# Nanobody variants against the chaperone NapD

The target is the chaperone NapD from Oxalobacteraceae.

Target sequence: MLPPSVARSAQDDTDIHIAGLIVHASRTELAAVRSHIALLPKAIVHAADADGRMVVTLETDSSQRALDCMDALRALPGVLNVALVYQHAEPAAAMDEEVE

Starting nanobody, numbered sequentially rather than by an antibody scheme: QVQLQESGGGLVQAGGSLRLSCTTSGFTFSDYIFSWFRQAPGEEREFVGAIVGGSGRTDYADSVKGRFTISRDNAKNTFYLQMNSLKTEDTAVYYCAALDIRPHLPPRGSVYVYWGQGTQVTVSS

The predicted pose of the binder on its target:
Amino acid sequence: MLPPSVARSAQDDTDIHIAGLIVHASRTELAAVRSHIALLPKAIVHAADADGRMVVTLETDSSQRALDCMDALRALPGVLNVALVYQHAEPAAAMDEEVE
Amino acid sequence: QVQLQESGGGLVQAGGSLRLSCTTSGFTFSDYIFSWFRQAPGEEREFVGAIVGGSGRTDYADSVKGRFTISRDNAKNTFYLQMNSLKTEDTAVYYCAALDIRPHLPPRGSVYVYWGQGTQVTVSS
């Protein structure tokens, strides 16, 4: 029930996609990469170790959007690798409440 | 098109304070994270801190936490670095930068970084 300017009423039909990632950043860029990921909406840095590997989850509205976000993370200066280790989709839990 | 310009650099005694400004043009603030970096001669560039243009959330490098604060004034298209309790090791050229975080990233998730020209901060003992 979004306005007509949107190609589709995404809120009524959108699943919530959770992607679990391992992001590996270079030693010199780790602080910048960690801070930039932590500042993104719908992204959480759960853990980071001394060798620059971070456990990150992303919440997106499609599997394609999650792939696009992974590509964006790979493009950050100092990111050596982004690996998808988990992906799950579920129906949006608050569909009627999205009238809010 | 888009521009970032630092100002406010200069010479300051250790223990002193200085405020840097980054004036922007051509940015929709909510689409970006704005960041400060610094680089001393012969050293690699070091992340200082960042602010989300839309929400104002901030994060900082451990070396500056508690001494530096980033803020923004969306009406003036400007964000700031307030530097307190300055040390000689804070001497560097300071750069502001913008990182595109739009939900639909162009052109398929690419992330662009835009940089200012830098402003010198010198902390004397």

All structures and outcomes here are computed predictions, plausible but untested by experiment.

## Candidate 1

Q: In the binder's CDR3 loop, Ile101 rests against target Leu40, while Gly109 has no stable contact. What does Ile101Met+Gly109Trp do?

A: It scores about level with the start, which remains the current lead. Met101 touches target Leu40 and Ala72 without evident benefit, and Trp109 finds no partner.

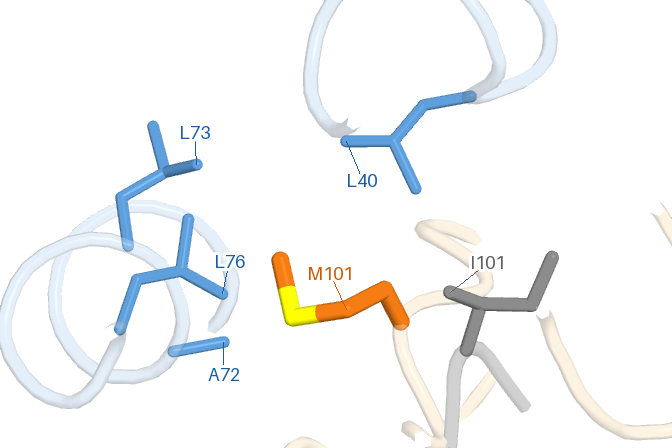
Ile101Met near target Leu40 and Ala72, with the old side chain gray, the new one orange and target residues blue. These views use one predicted model apiece and draw its polar contacts as dashes; a bond that most other predictions lack is treated as absent in the text.

## Candidate 2

Q: Binder Ser35 hydrogen-bonds to target His36. Binder Arg57 bonds to the target backbone at Ala38 and Leu39, and binder Thr58 grazes that leucine. How does Ser35Tyr+Arg57Tyr+Thr58Ile fare?

A: It scores far below the current lead, with no reliable pose. Crowding or lost hydrogen bonds could be responsible.

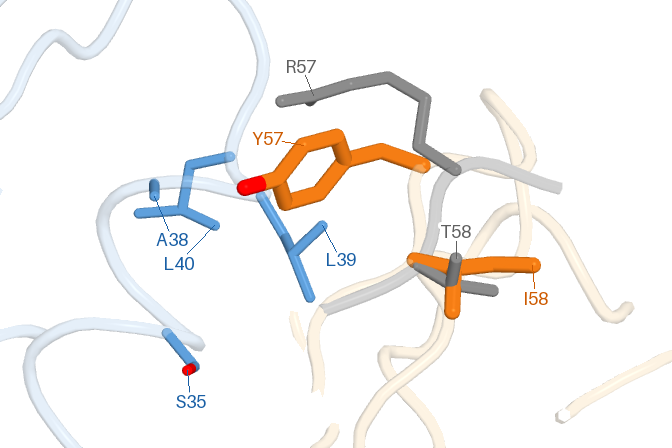
Arg57Tyr+Thr58Ile overlaid on the earlier pose, near target Ala38 and Leu39.

## Candidate 3

Q: Arg57Asn+Asp59Arg replaces that backbone-binding arginine and an aspartate that hydrogen-bonds to target Ser35. What follows?

A: A large predicted loss follows, and the binder cannot be placed confidently. Asparagine may be too short, and the charge reversal may be unfavorable.

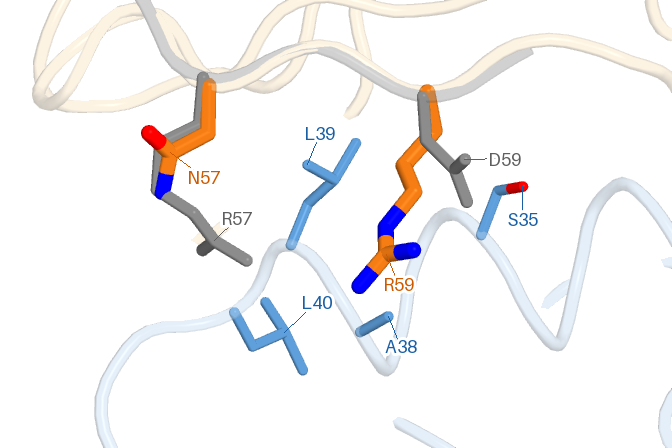
Arg57Asn+Asp59Arg overlaid on the earlier pose, near target Ser35 and Leu39.

## Candidate 4

Q: Binder Val52 lies against target Leu39, while binder Gly109 and Val111 lack stable contacts. What about Val52Tyr+Gly109Ala+Val111Leu?

A: It is predicted to be very damaging, leaving the pose uncertain. Tyrosine may be too bulky here, though its effect is not isolated.

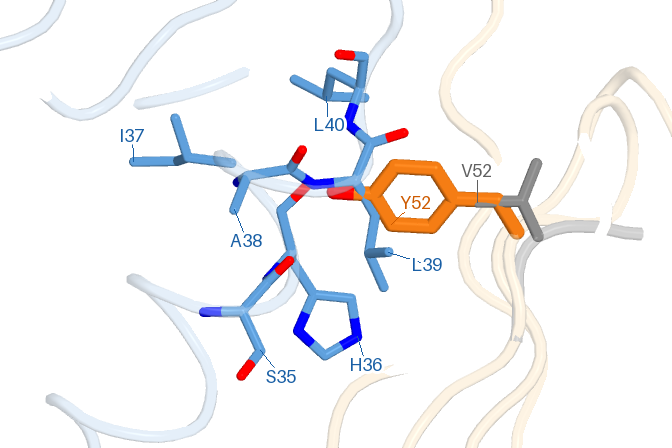
Val52Tyr overlaid on the earlier pose, near target His36 and Leu39.

## Candidate 5

Q: Val52Asn+Pro106Tyr changes the same CDR2 valine and a CDR3 proline with no lasting contact. How does it score?

A: It scores far above the start and becomes the current lead. Asn52 hydrogen-bonds to the backbone of target Leu39, suggesting that a compact polar group suits this spot. Tyr106 makes no steady contact. Elsewhere, binder Arg108 gains a salt bridge to target Asp71, while binder Glu44 loses its bond to target Thr28. Neither mutation can be credited alone.

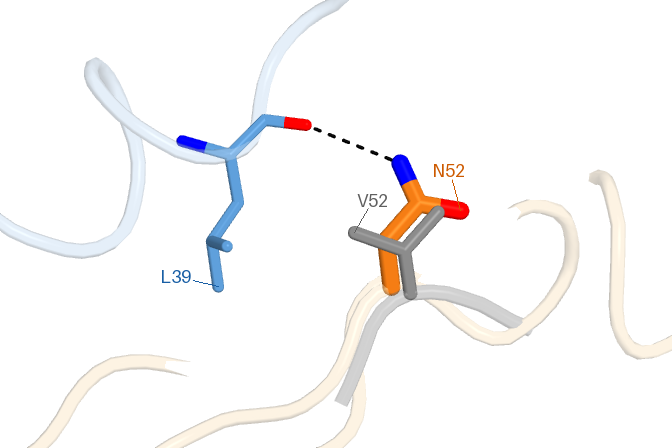
Val52Asn beside target Leu39.

## Candidate 6

Q: Binder Asp59 now also forms a salt bridge with target Arg34, and binder Leu99 touches target His36 and Leu76. What does Asp59Asn+Leu99Tyr do?

A: It is predicted to weaken binding greatly. Asn59 loses the salt bridge and the hydrogen bond to target Ser35. Tyr99 reaches target Leu40 and bonds to the backbone of target Ala72, but leaves the histidine. The losses apparently outweigh the additions.

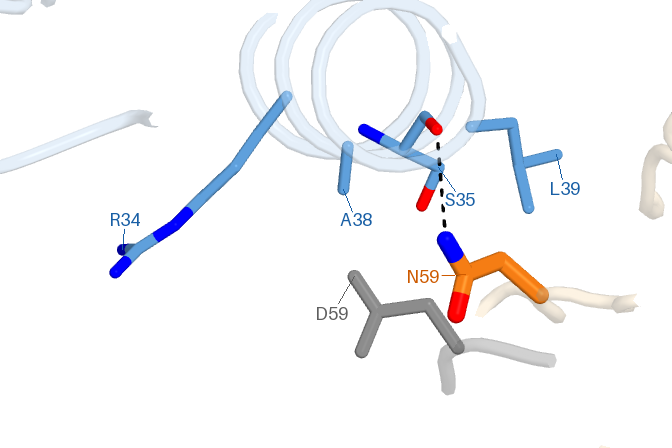
Asp59Asn near target Arg34 and Ser35.

## Candidate 7

Q: Ser35Leu+Thr58Asn+Leu105Arg replaces the serine bonded to target His36, the threonine grazing target Leu39, and a leucine currently without a partner. What happens?

A: The design scores far below the current lead and has no dependable pose. One possible cause is that Leu35 cannot supply the serine's hydrogen bond.

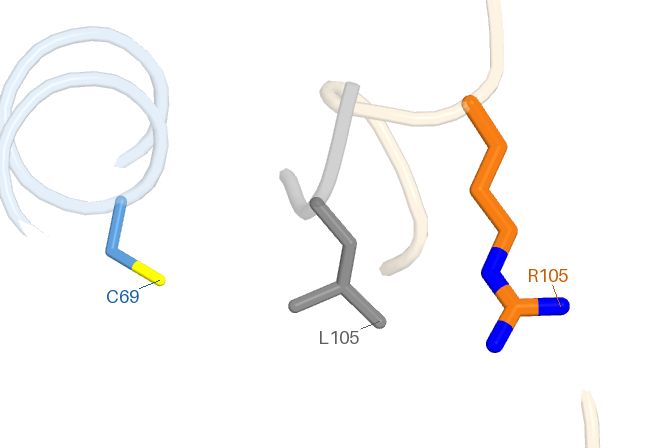
Leu105Arg overlaid on the earlier pose, near target Cys69.

## Candidate 8

Q: Asp59Arg+Leu99Lys changes the aspartate paired with target Arg34 and the leucine against target His36 and Leu76. What is the effect?

A: It is expected to hurt badly, and no convincing complex emerges. Arg59 may repel target Arg34, while Lys99 would bring charge to a largely nonpolar patch.

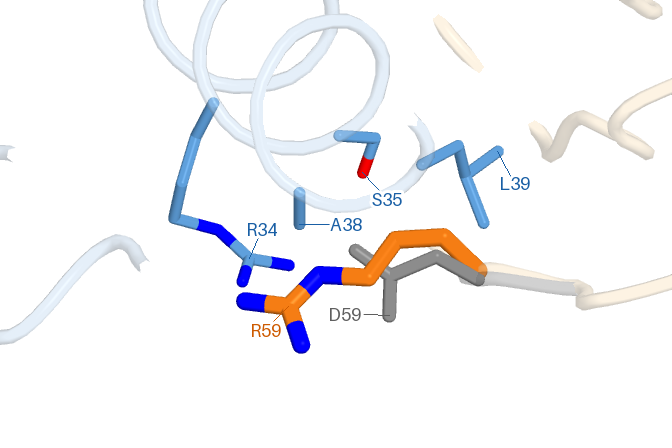
Asp59Arg overlaid on the earlier pose, near target Arg34 and Ser35.

## Candidate 9

Q: Binder His104 and Gly109 only brush target Asp68 and Ala75, respectively, while binder Arg108 pairs with target Asp71. How does His104Tyr+Arg108Tyr+Gly109Ala fare?

A: It brings a predicted gain and becomes the current lead. Tyr104 settles against target Leu40, Cys69, Ala72 and Leu73, hydrogen-bonding to the alanine's backbone. Tyr108 and Ala109 have no stable contacts, but binder Pro103, Leu105 and Val111 gain some. The added nonpolar packing plausibly outweighs the lost salt bridge.

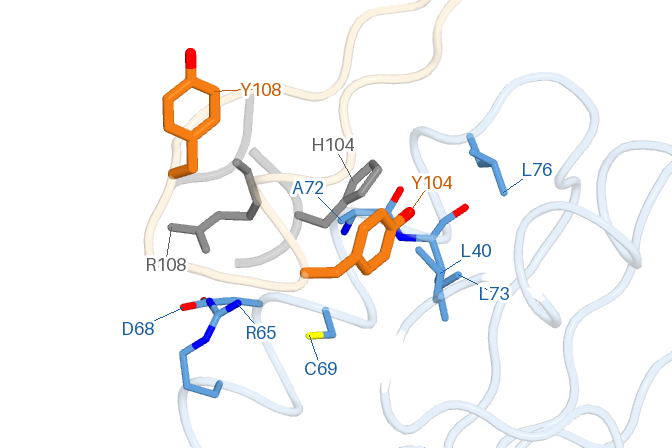
His104Tyr+Arg108Tyr with target Leu40, Cys69, Ala72 and Leu73.

## Candidate 10

Q: Binder Ala50 lightly touches target His36 and Leu39, and binder Asp59 still bonds to target Ser35. What about Ala50Phe+Asp59Asn?

A: The predicted loss is large, with no trustworthy pose. The ring may not fit at position 50, although Asn59 could also contribute.

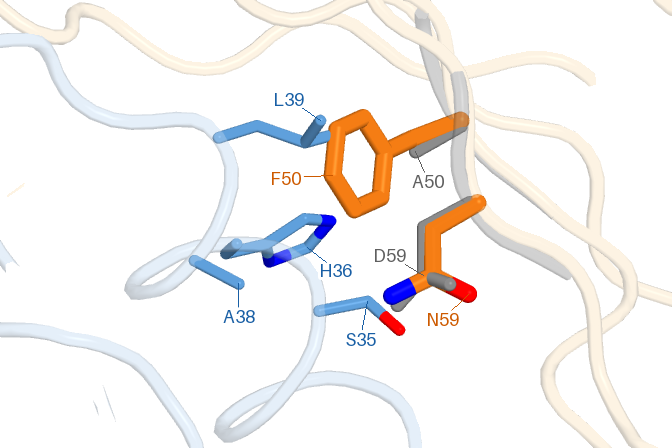
Ala50Phe+Asp59Asn overlaid on the earlier pose, near target Ser35, His36 and Leu39.

## Candidate 11

Q: Binder Ile101 rests on target Leu40, and binder Pro107 skims target Arg65. How does Ile101Leu+Pro107Thr score?

A: It scores below the current lead. Leu101 only grazes target Leu40, so its different branching may fit less well. Thr107 stays peripheral, and the backbone bond to target Arg65 moves from binder Pro103 to Leu105.

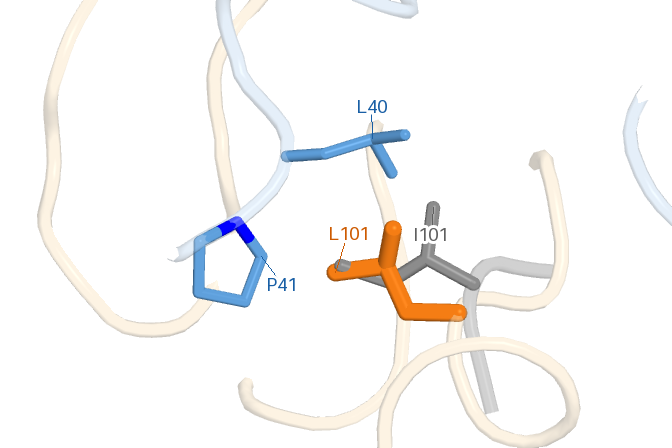
Ile101Leu near target Leu40 and Pro41.

## Candidate 12

Q: Ser35Glu+Asp59His replaces the hydrogen-bond partners of target His36 and target Ser35, respectively. What results?

A: The pair is predicted to weaken binding. His59 preserves the aspartate's contacts, whereas Glu35 loses the bond to target His36. That points toward binder position 35 without proving it responsible.

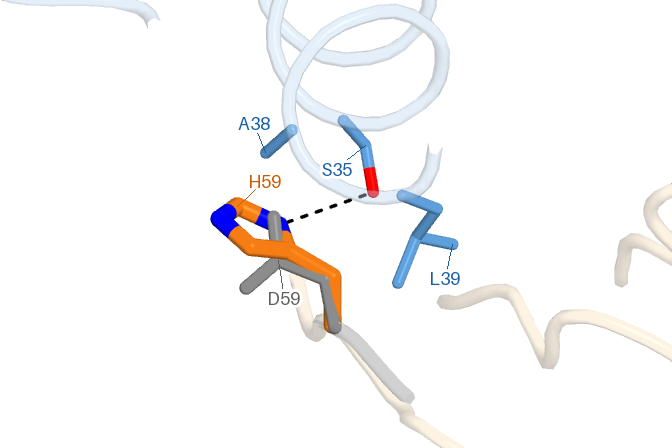
Asp59His near target Ser35 and Leu39.

## Candidate 13

Q: Binder Tyr104 sits among nonpolar residues and bonds to the backbone of target Ala72, while binder Val113 touches target Pro77. What does Tyr104Phe+Val113Gln do?

A: It is predicted to be advantageous and becomes the current lead. Phe104 gives up the hydrogen bond, keeps its packing and reaches target Leu76, as does binder Val111. Gln113 still touches target Pro77. A ring without a hydroxyl may sit better in this greasy patch, though the glutamine could share the credit.

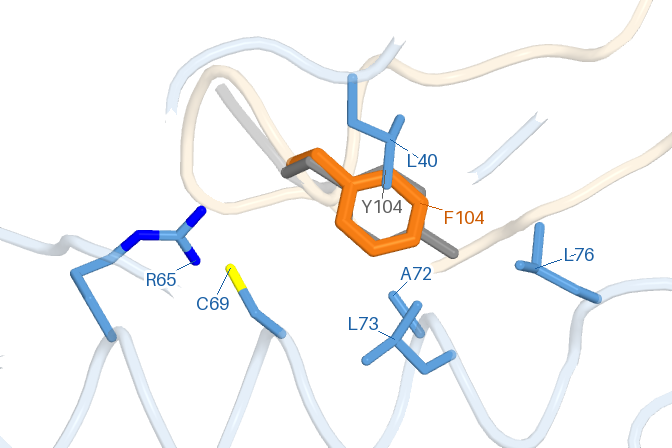
Tyr104Phe among target Leu40, Cys69, Ala72, Leu73 and Leu76.

## Candidate 14

Q: Ile51Met+Asp59Phe+Phe104Tyr alters an isoleucine grazing target Leu39, the aspartate bonded to target Ser35, and the ring in the nonpolar patch. How does it fare?

A: It scores far below the current lead, its pose unresolved. Tyr104 is compatible with an earlier lead, so suspicion falls more on bulky Phe59 or on Met51.

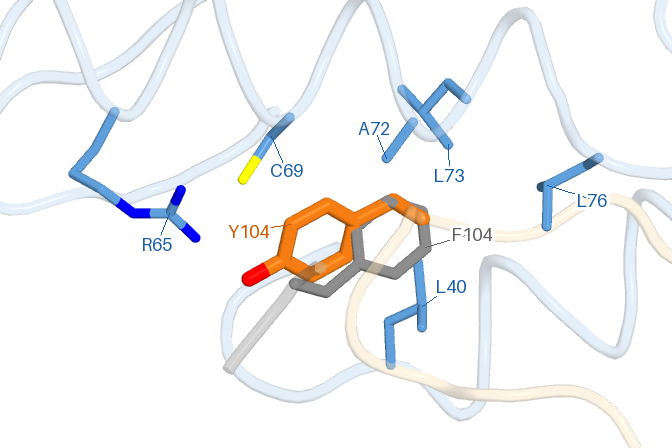
Phe104Tyr overlaid on the earlier pose, near target Ala72 and Leu76.

## Candidate 15

Q: Binder Ala50 brushes target His36 and Leu39, binder Arg57 bonds to target Ala38, and the backbone of binder Pro103 bonds to target Arg65. What about Ala50Tyr+Arg57Ser+Pro103Asp?

A: It is expected to hurt severely, and no reliable placement is found. Crowding at 50, lost reach at 57 and a looser CDR3 are all plausible causes.

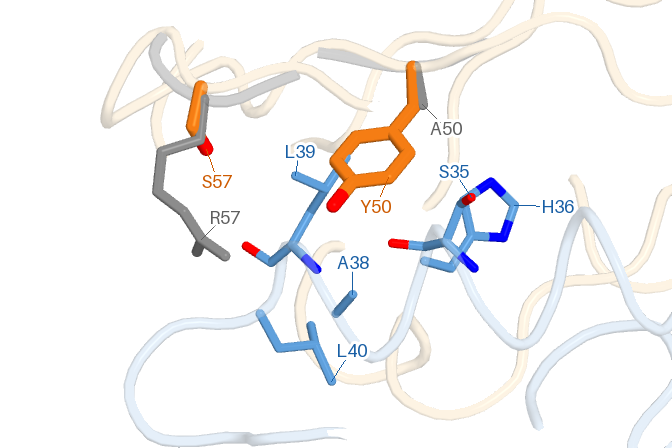
Ala50Tyr+Arg57Ser overlaid on the earlier pose, near target His36, Ala38 and Leu39.

## Candidate 16

Q: Binder Ile33 contacts target His36 and Leu39, while binder Pro103 and Leu105 meet target Arg65 and Pro41, respectively. What does Ile33Val+Pro103Gly+Leu105Phe do?

A: It produces a large predicted loss and an uncertain pose. Valine may pack less fully, and glycine may make the loop too flexible.

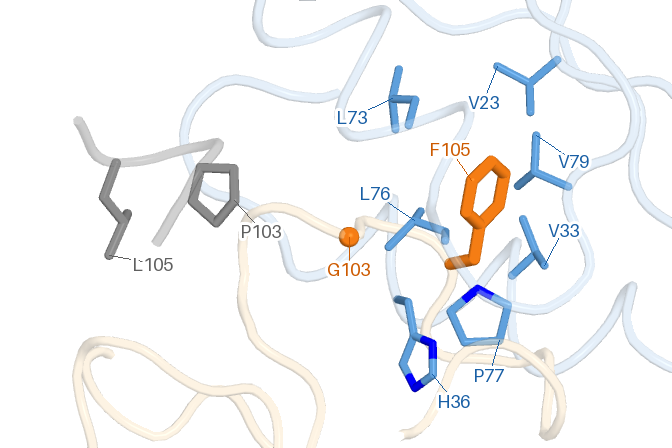
Pro103Gly+Leu105Phe overlaid on the earlier pose, with target His36, Leu73 and Leu76.

## Candidate 17

Q: Arg57Thr+Leu99Gln+Pro103Gly replaces the arginine bonded to target Ala38, the leucine against target His36 and Leu76, and the proline meeting target Arg65. What follows?

A: The combination is predicted to be highly damaging. Without a credible pose the cause is unclear, but shorter reach, added polarity and loop flexibility could each matter.

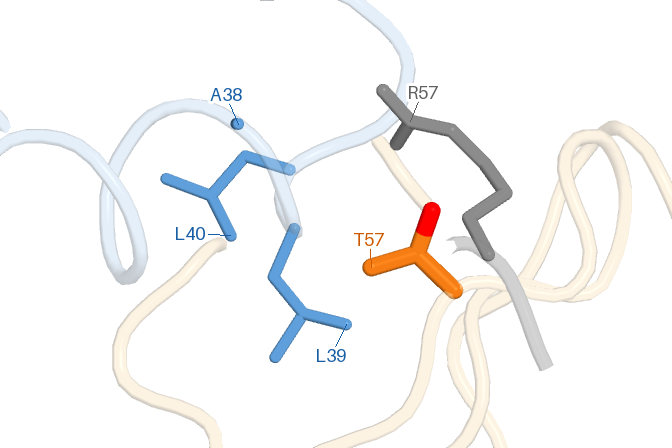
Arg57Thr with target Ala38, Leu39 and Leu40.

## Candidate 18

Q: Binder Ile33 and, more faintly, Ala50 touch target His36 and Leu39. Binder Val111 lies against target Ala72, Ala75 and Leu76. How does Ile33His+Ala50Thr+Val111Tyr score?

A: It scores below the current lead. His33 hydrogen-bonds to target His36, Thr50 meets target Ser35 and Leu39, and Tyr111 bonds to the backbone of target Ala72. However, binder Ser35 loses its bond to target His36, and binder Gln113 leaves target Pro77. The new contacts may displace better ones.

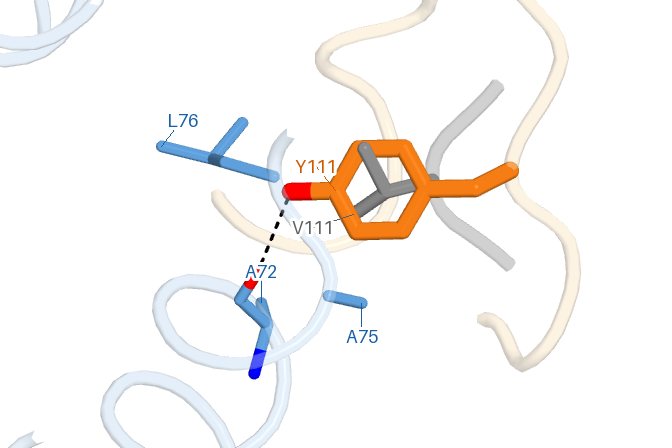
Val111Tyr near target Ala72, Ala75 and Leu76.

## Candidate 19

Q: Binder Asp59 bonds to target Ser35, and binder Leu105 rests on target Pro41. What does Asp59Glu+Leu105Ile do?

A: It is predicted to be tolerated, scoring about the same, so the current lead stays. Glu59 loses the hydrogen bond but adds packing against target Ala38. Ile105 leaves the proline and forms a backbone bond to target Arg65. These exchanges appear to cancel.

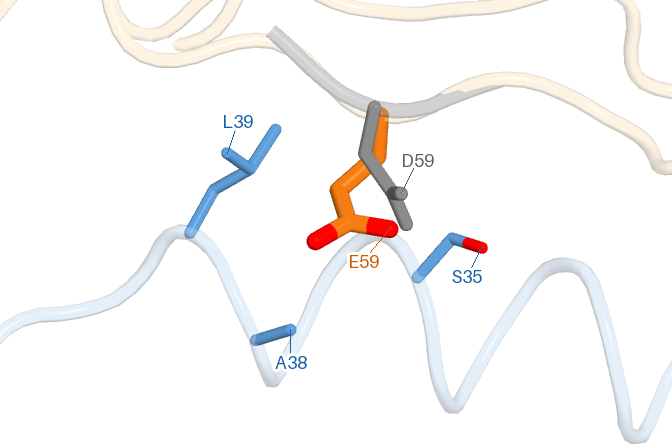
Asp59Glu near target Ser35, Ala38 and Leu39, with the old binder overlaid on the new pose.

## The final design

Candidate 13 is the overall best and scores far above the start. It carries Val52Asn+His104Phe+Pro106Tyr+Arg108Tyr+Gly109Ala+Val113Gln.

Final sequence: QVQLQESGGGLVQAGGSLRLSCTTSGFTFSDYIFSWFRQAPGEEREFVGAINGGSGRTDYADSVKGRFTISRDNAKNTFYLQMNSLKTEDTAVYYCAALDIRPFLYPYASVYQYWGQGTQVTVSS

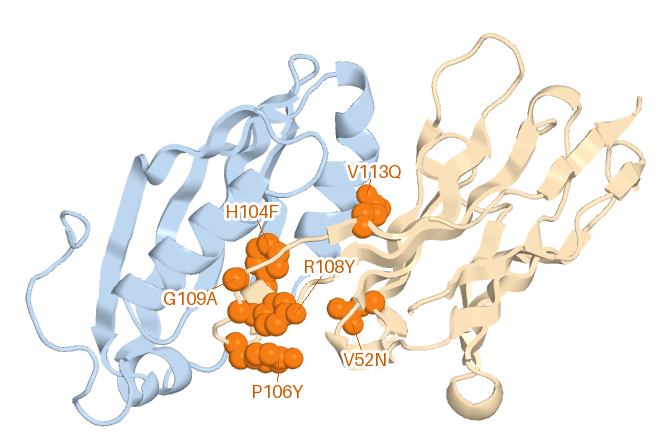
The final complex, with the target pale blue, the binder pale orange and side chains that differ from the start as orange spheres.

## What this target wants

The predictions favor nonpolar CDR3 packing, with an aromatic ring at binder position 104, preferably phenylalanine, against target Leu40, Cys69, Ala72, Leu73 and Leu76. Binder Leu99, Ile101 and Val111 extend this surface, while binder Ile33, Phe37 and Phe47 cover the target helix running through Ala32 and Leu39.

They also favor well-placed polar groups: a small serine at binder position 35 for target His36, and a compact Asn52 and long Arg57 for the target backbone at Leu39 and Ala38. Binder position 59 suits aspartate, with glutamate tolerated.

Designs fare poorly with aromatic rings at binder positions 50 or 52, larger residues at 35, polar residues at 99, replacements for Arg57 or Pro103, or arginine, asparagine or phenylalanine at 59. Because every candidate combines mutations, these preferences remain inferences.